# Antibody side chains at the surface of SdhE

The target is FAD assembly factor SdhE from Betaproteobacteria: MNIDHVIRYKSRRGLLELDLVLGDFYQNEYESLSLVEKNALLKILKKQDNDLWNILSTRNLRELIKEEVSDD

The starting antibody Fv, numbered sequentially along each chain: VH: EVQLQQSGAELVKPGASVKLSCKASGYTFIGYLMHWVKQRPGRGLEWIGRIFPQFGIIKYNLKFKSKATLTVDKPSSTAYMQLSSLTSEDSAVYYCARFALVGLYYFDYWGQGTTLTVSS VL: QAVVTQESALTTSPGETVTLTCRSSTGAVGVGHYPNWVQEKPRHLFTGLIGGTSIRVPGVPARFSGSLIGNKAALTITGAQTEDEAIYFCALVDAGGTVFGGGTKLTVL

Predicted complex (target, then binder):
């Protein structure tokens, strides 16, 4: 299973607000991500819905990806 | 007291553009989706699109993608819809409607509607 | 593009229970469609009734309830009243957009 399919699958959530934010990101920004950034996104998507929404309601997803890449 | 106050009726000529407004009050504007809906007699409701003001995320019905442009002005809590290249098919009543998130997921408040008449 | 289908008209009487249904051309209606019910009364008076399948908008009378029945969303009015005569729209919602049904005209005689 390739990383793009895994990310697409894990971007579907149980909260509509997450589906809106992640769906928009997937459509408009995802193709510009490097493999390293895609791996960082996968780690972020491991968070549970409420935790992920608490972060994304105040933070930009692109910035979170950059931080996760730096924390490696 | 949540209110959605829409702009007044418009009479315009074919080929023109019009910008309709929906001023929200009584709630935290950026925390709710704002939807736009078209109603023509006997044709029910057509969903035009929605905007999530907090993130600037917009989704259009593909049918309206080249017709409608949704924007917001956060300081005035006002949503706008611009309709371009008007034809008689655009004559309708247009509504803004609030959609709640965070476990609710319902339309609750609707504007009173703006009647647009496109006439040569 | 999904087509959302509702009964075009239903007639009931005061005190009777009536159920309106909402079907999708793309398959079963589920919780991930966040089924909504909206009421239109004369002079373009729109009010939300139910969303998220079964969550009642504050102020909506308890006689209105929402559910999933088989492959459809349903609005049940338990003990219909004359003021319930209106047009009822179903809407199915997801991240990709919203689709309204054609509306059900409910007559209460």
């Amino acid at each position: 299973m390739n990383i793009d399919h895994v990310i697409r699958y894990k971007s579907r959530r149980g909260l509509l607000e997450l589906d809106l934010v992640l769906g928009d990101f997937y459509q408009n920004e995802y193709e510009s991500l490097s493999l390293v950034e895609k791996n960082a996104l996968l780690k972020i998507l491991k968070k549970q819905d409420n935790d992920l929404w608490n972060i994304l309601s105040t933070r930009n997803l692109r910035e979170l990806i950059k931080e996760e890449v730096s924390d490696d | 007291e949540v209110q959605l106050q829409q702009s007044g009726a418009e009479l315009v000529k074919p080929g023109a553009s019009v910008k309709l407004s929906c001023k929200a009050s009584g709630y935290t504007f950026i925390g709710y989706l704002m939807h736009w809906v078209k109603q023509r007699p006997g044709r029910g409701l057509e969903w035009i699109g929605r905007i999530f003001p907090q993130f600037g995320i917009i989704k259009y019905n593909l049918k309206f993608k080249s017709k409608a442009t949704l924007t917001v002005d956060k300081p005035s809590s006002t949503a706008y819809m611009q309709l371009s290249s008007l034809t008689s098919e655009d004559s309708a009543v247009y509504y803004c409607a609030r959609f709640a998130l965070v476990g609710l997921y319902y339309f609750d408040y609707w504007g009173q509607g703006t009647t647009l008449t496109v006439s040569s | 593009q999904a087509v959302v289908t509702q009964e075009s008209a239903l007639t009931t009487s005061p005190g009777e229970t009536v159920t309106l249904t909402c079907r999708s051309s793309t398959g079963a209606v589920g919780v991930g469609h966040y089924p909504n019910w909206v009421q239109e009364k004369p002079r373009h008076l729109f009010t939300g009734l139910i969303g998220g399948t079964s969550i009642r908008v504050p102020g909506v009378p308890a006689r209105f309830s929402g559910s999933l029945i088989g492959n459809k969303a349903a609005l049940t009015i338990t003990g219909a009243q004359t003021e319930d005569e209106a047009i009822y729209f179903c809407a199915l919602v997801d991240a990709g957009g919203t689709v309204f049904g054609g509306g059900t005209k409910l007559t209460v005689l």

All structures and binding effects here are computed predictions, not experimental measurements.

## The CDR-H2 and CDR3 loops

What follows from V to G at heavy-chain position 102, together with T to G at light-chain position 98? The pair comes out ahead in the prediction and becomes the running best. Heavy-chain 102 bonds to target E17 through its backbone, so glycine keeps that hydrogen bond. Light-chain 98 has no lasting contact either way. Heavy-chain Y105 gains a bond to the target's L16 backbone, perhaps because glycine lets CDR-H3 settle differently.

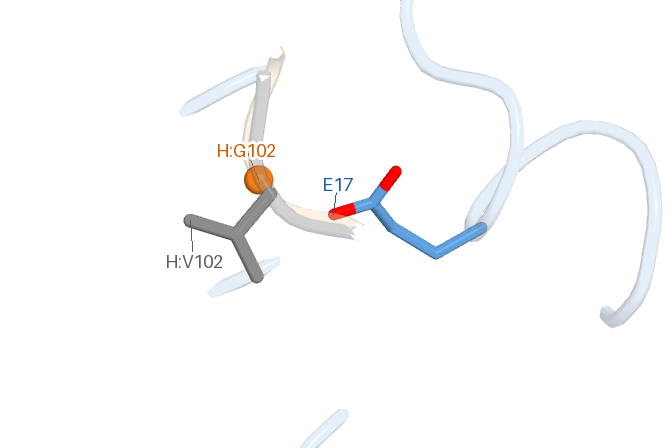
V to G at heavy-chain 102 beside target E17, with the old side chain gray, the new one orange and target residues blue. Only one of the repeated predictions is pictured each time, with dashes for its possible hydrogen bonds; some don't hold up in repeat predictions, and the text doesn't count them.

How does the design fare with F to W at heavy-chain 55 and A to L at light-chain 95? The calculation disfavors it, and neither change is kept. The tryptophan leaves target V21 and W53 for T58, R59 and N60, plausibly a poor trade of hydrophobic partners for polar ones. The leucine adds target L20 to its D19 contact, but heavy-chain L101 loses target L16.

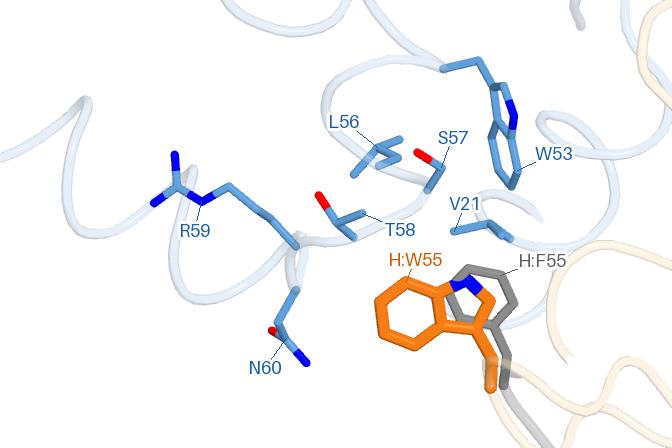
F to W at heavy-chain 55, with target V21, W53 and L56 through N60.

What about Q to N at heavy-chain 54 and I to L at heavy-chain 57? This CDR-H2 pair is expected to hurt and is dropped. Asparagine still bonds to the target's S57 backbone, leucine still rests against target V21 and D24, and other binder residues gain packing. The contacts do not explain the setback.

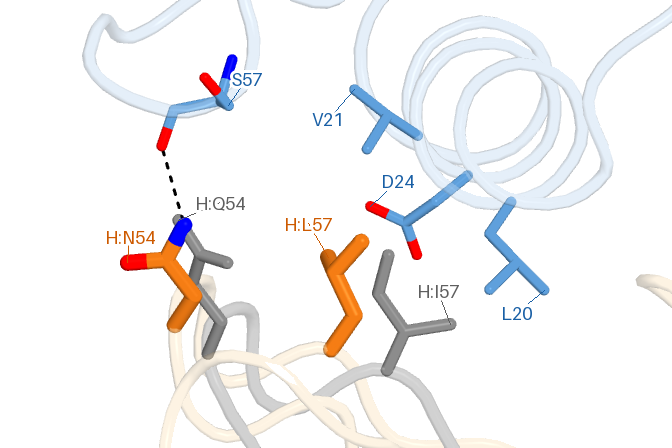
Q to N at heavy-chain 54 and I to L at 57, with target L20, V21, D24 and S57.

And L to F at heavy-chain 101, with A to H at light-chain 95? The variant falls far behind in the prediction and is set aside. Phenylalanine keeps target L16 and E17 and reaches L20, but histidine gives up target D19 and only grazes L20. Heavy-chain Y105 also stops packing against target E17. Two larger side chains may crowd this patch.

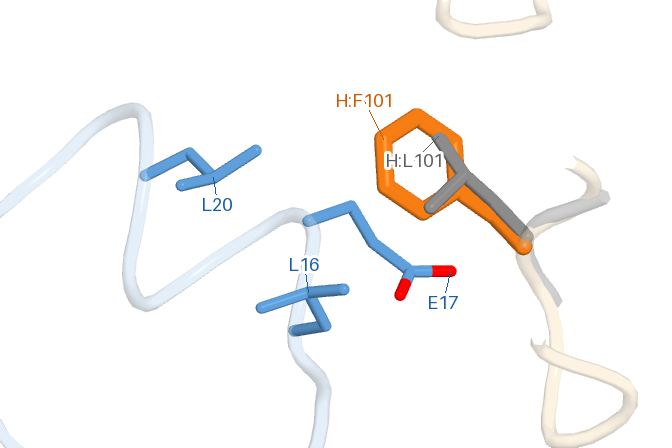
L to F at heavy-chain 101, with target L16, E17 and L20.

## The target's stretch from R12 to E17

What comes of G to N at heavy-chain 56 and G to R at light-chain 32? The calculation favors the pair, which joins the running best. Heavy-chain 56 makes no steady contact before or after. The arginine gives this CDR-L1 position a hydrogen bond to the target's R13 backbone, which may outweigh the like charge of nearby target R12.

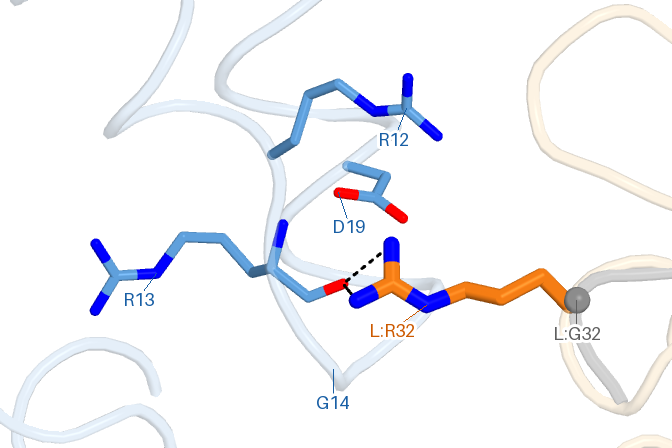
G to R at light-chain 32, with target R12, R13, G14 and D19.

Next, what of L to G at heavy-chain 101 and Y to G at heavy-chain 105? These changes are expected to hurt greatly and are discarded. Both old side chains covered target L16 and E17, and the tyrosine bonded to each. The glycines offer only a backbone bond from position 101 to target E17. Despite some new packing elsewhere, so much lost cover is probably costly.

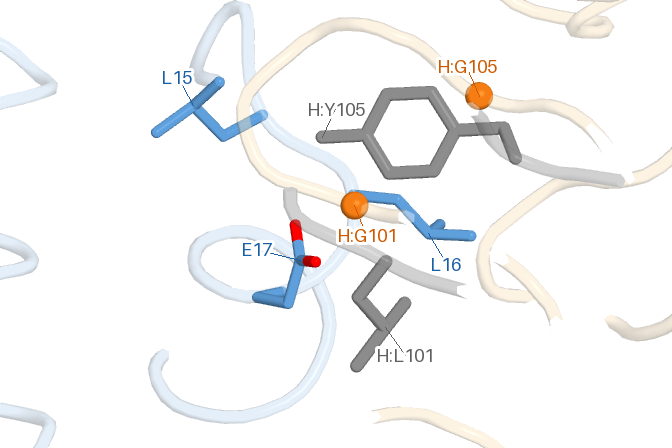
L to G at heavy-chain 101 and Y to G at 105, with target L15, L16 and E17.

Where do F to L at heavy-chain 55 and Y to H at heavy-chain 105 leave the design? It lands far behind in the prediction, so the running best stands. Leucine loses target W53 and merely brushes V21. Histidine still packs against target L16 and bonds to E17, but loses the E17 packing and the L16 backbone bond, which light-chain Y34 picks up. The smaller side chains seem to loosen two patches at once.

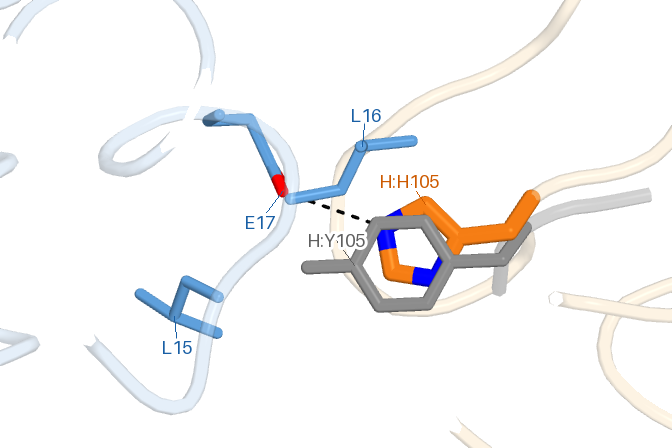
Y to H at heavy-chain 105, with target L15, L16 and E17.

What happens with R to N at light-chain 32 and Y to F at light-chain 34? The pair is disfavored by the calculation and is not kept. Phenylalanine lies against target L16 as tyrosine did, while the short asparagine makes no steady contact. Losing the bond to the target's R13 backbone is a likely cost.

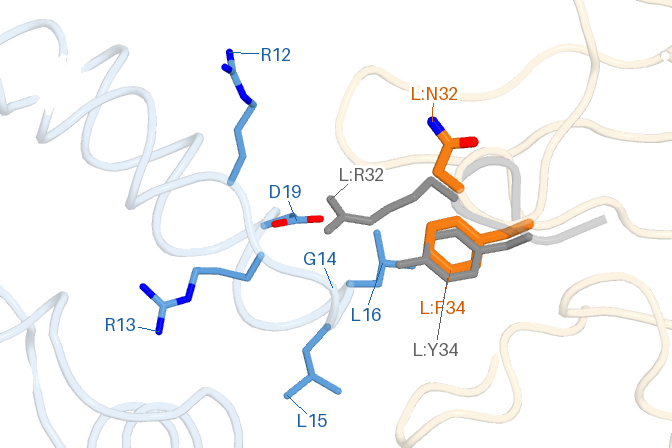
R to N at light-chain 32 and Y to F at 34, with target R12 through L16 and D19.

How about G to L at heavy-chain 103 and Y to F at heavy-chain 105? This round comes out behind in the prediction, and both changes are dropped. Where glycine only skimmed target E17, leucine packs against target L15. Phenylalanine keeps target L16 but, lacking a hydroxyl, loses both hydrogen bonds, along with the E17 packing. The new hydrophobic contact apparently does not compensate.

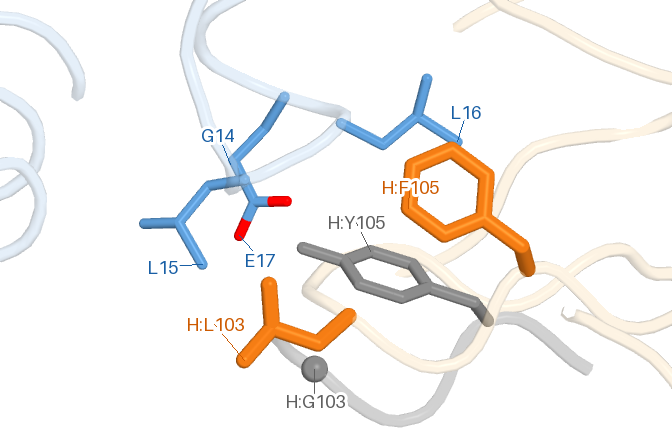
G to L at heavy-chain 103 and Y to F at 105, with target G14 through E17.

## Target L20 and its surroundings

What is the effect of R to F at heavy-chain 50 and Y to R at light-chain 34? The changes are expected to help, and both enter the running best. The old arginine hardly met target L20, whereas phenylalanine packs against it, as heavy-chain I57 now does too. The new arginine keeps target L16 and bonds to the G14 backbone, though heavy-chain Y105 loses its packing on target E17. Either change could be responsible, since a ring suits a leucine and arginine suits exposed backbone oxygens.

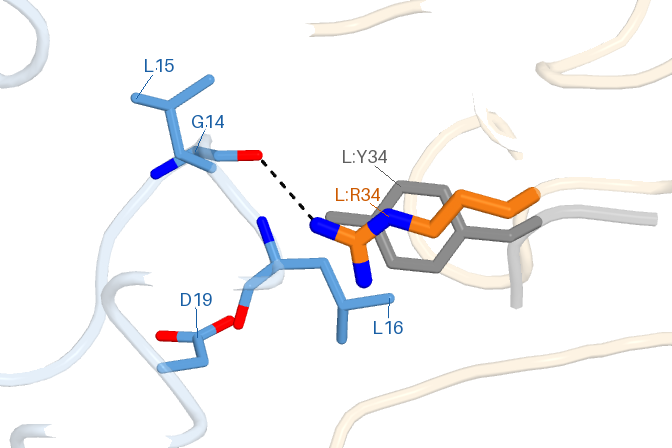
Y to R at light-chain 34, with target G14, L15, L16 and D19.

What do L to F at heavy-chain 33 and F to Q at heavy-chain 50 bring? The calculation strongly disfavors them, and they are left out. The ring at CDR-H1 position 33 adds target L16 to L20, but heavy-chain L101 loses L16, and the polar glutamine scarcely reaches L20. Packing appears reshuffled rather than improved.

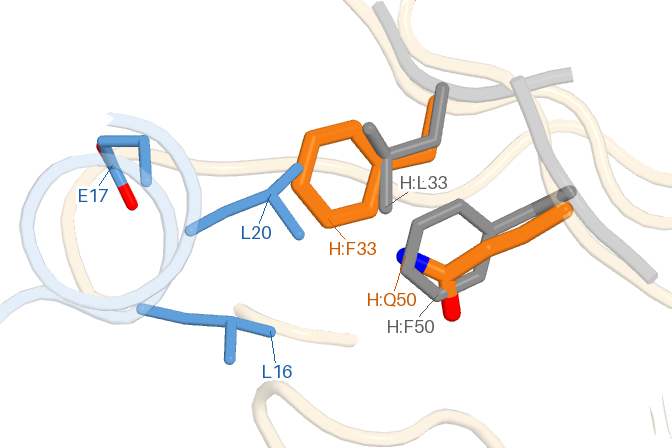
L to F at heavy-chain 33 and F to Q at 50, with target L16, E17 and L20.

And if the changes are I to F at heavy-chain 57 and R to K at light-chain 34? The prediction puts this variant far behind, so it goes no further. Phenylalanine keeps target L20, V21 and D24, but lysine loses the G14 bond and only brushes L16. Heavy-chain L33 loses target L20, and light-chain R32 loses its bond to target R13 and a salt bridge with target D19. Positive charge alone may be insufficient at light-chain 34, though the ring could also disturb the fit.

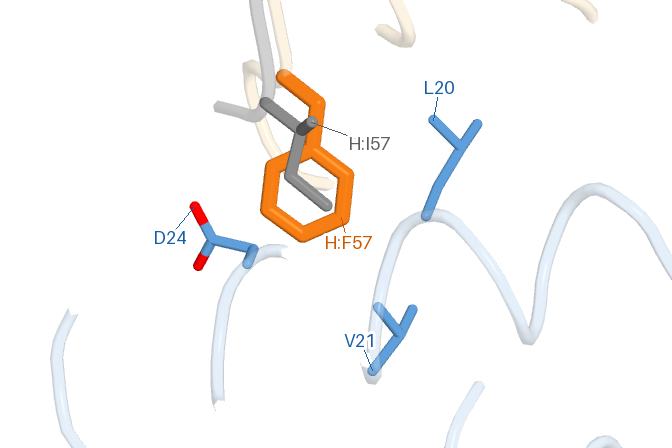
I to F at heavy-chain 57, with target L20, V21 and D24.

How do L to Y at heavy-chain 33 and I to Y at heavy-chain 57 turn out? They are expected to hurt badly and are not carried forward. Both original residues pack against target L20, and the variant cannot be placed reliably on the target. Crowding is possible, but there are no dependable contacts to check.

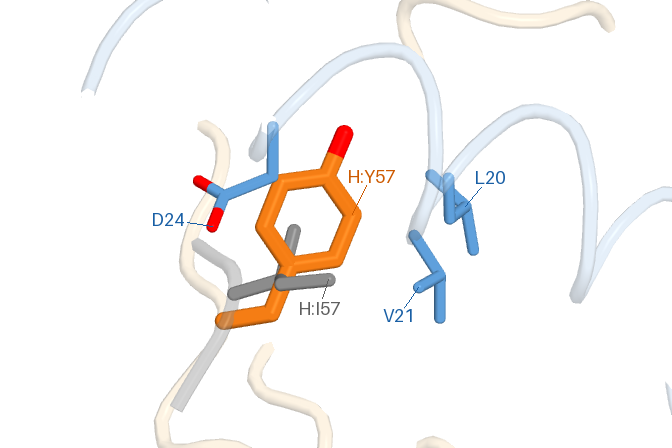
I to Y at heavy-chain 57, overlaid on the earlier design's pose, with target L20, V21 and D24.

What results from F to Y at heavy-chain 55 and Y to F at heavy-chain 105? The exchange is disfavored by the calculation, leaving the running best unchanged. The new tyrosine keeps target V21 and W53 and bonds to the L56 backbone. Phenylalanine packs against target L15 and L16 but again forfeits the L16 and E17 bonds, suggesting that the hydroxyl matters more at heavy-chain 105.

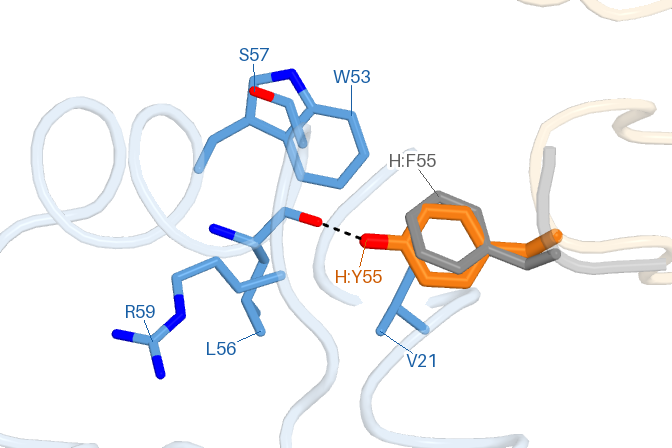
F to Y at heavy-chain 55, with target V21, W53, L56, S57 and R59.

What about L to K at heavy-chain 33 and F to L at heavy-chain 50? The pair comes out far behind in the prediction and is discarded. Both positions previously covered target L20, and the modelled placement is now too uncertain to read. A charge against leucine and a missing ring are both plausible causes.

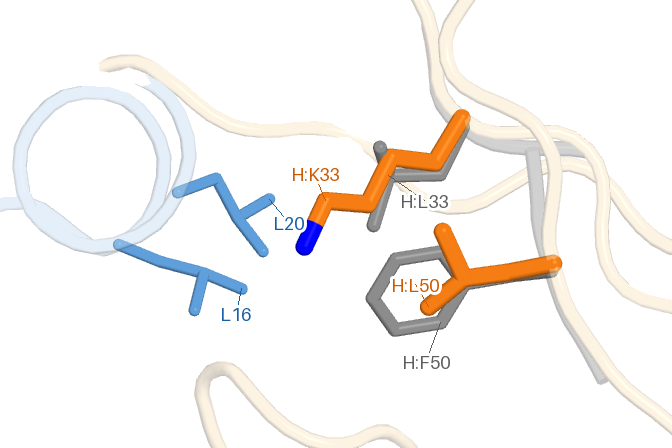
L to K at heavy-chain 33 and F to L at 50, overlaid on the earlier design's pose, with target L16 and L20.

## The whole interface

The best design carries heavy-chain F50, N56 and G102 and light-chain R32, R34 and G98. It comes out far ahead of the start in the prediction, with a confidently modelled interface.

Its sequence is: VH: EVQLQQSGAELVKPGASVKLSCKASGYTFIGYLMHWVKQRPGRGLEWIGFIFPQFNIIKYNLKFKSKATLTVDKPSSTAYMQLSSLTSEDSAVYYCARFALGGLYYFDYWGQGTTLTVSS VL: QAVVTQESALTTSPGETVTLTCRSSTGAVGVRHRPNWVQEKPRHLFTGLIGGTSIRVPGVPARFSGSLIGNKAALTITGAQTEDEAIYFCALVDAGGGVFGGGTKLTVL

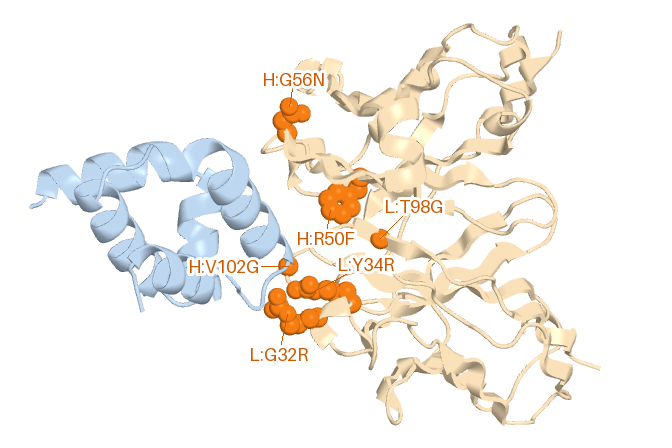
The final complex, with the target pale blue, the binder pale orange and side chains that differ from the start as orange spheres.

Because changes came in pairs, single-position preferences remain inferences. The predictions favor hydrophobic cover for target L20 from heavy-chain L33, F50 and I57, and for target V21 and W53 from heavy-chain F55. Alongside, heavy-chain F52 packs against target E17 and W53, and heavy-chain Q54 bonds to the target's S57 backbone.

At target L16 and E17, they favor packing combined with hydrogen bonds: leucine at heavy-chain 101, a backbone bond from 102 and tyrosine at 105. Arginines at light-chain 32 and 34 suit the backbone of target R13 and G14, with the former also pairing with target D19, beside a small alanine at light-chain 95.

The predictions argue against replacing heavy-chain Y105, shortening the light-chain arginines, enlarging heavy-chain 33 or 57 or light-chain 95, and putting polar side chains at heavy-chain 33 or 50.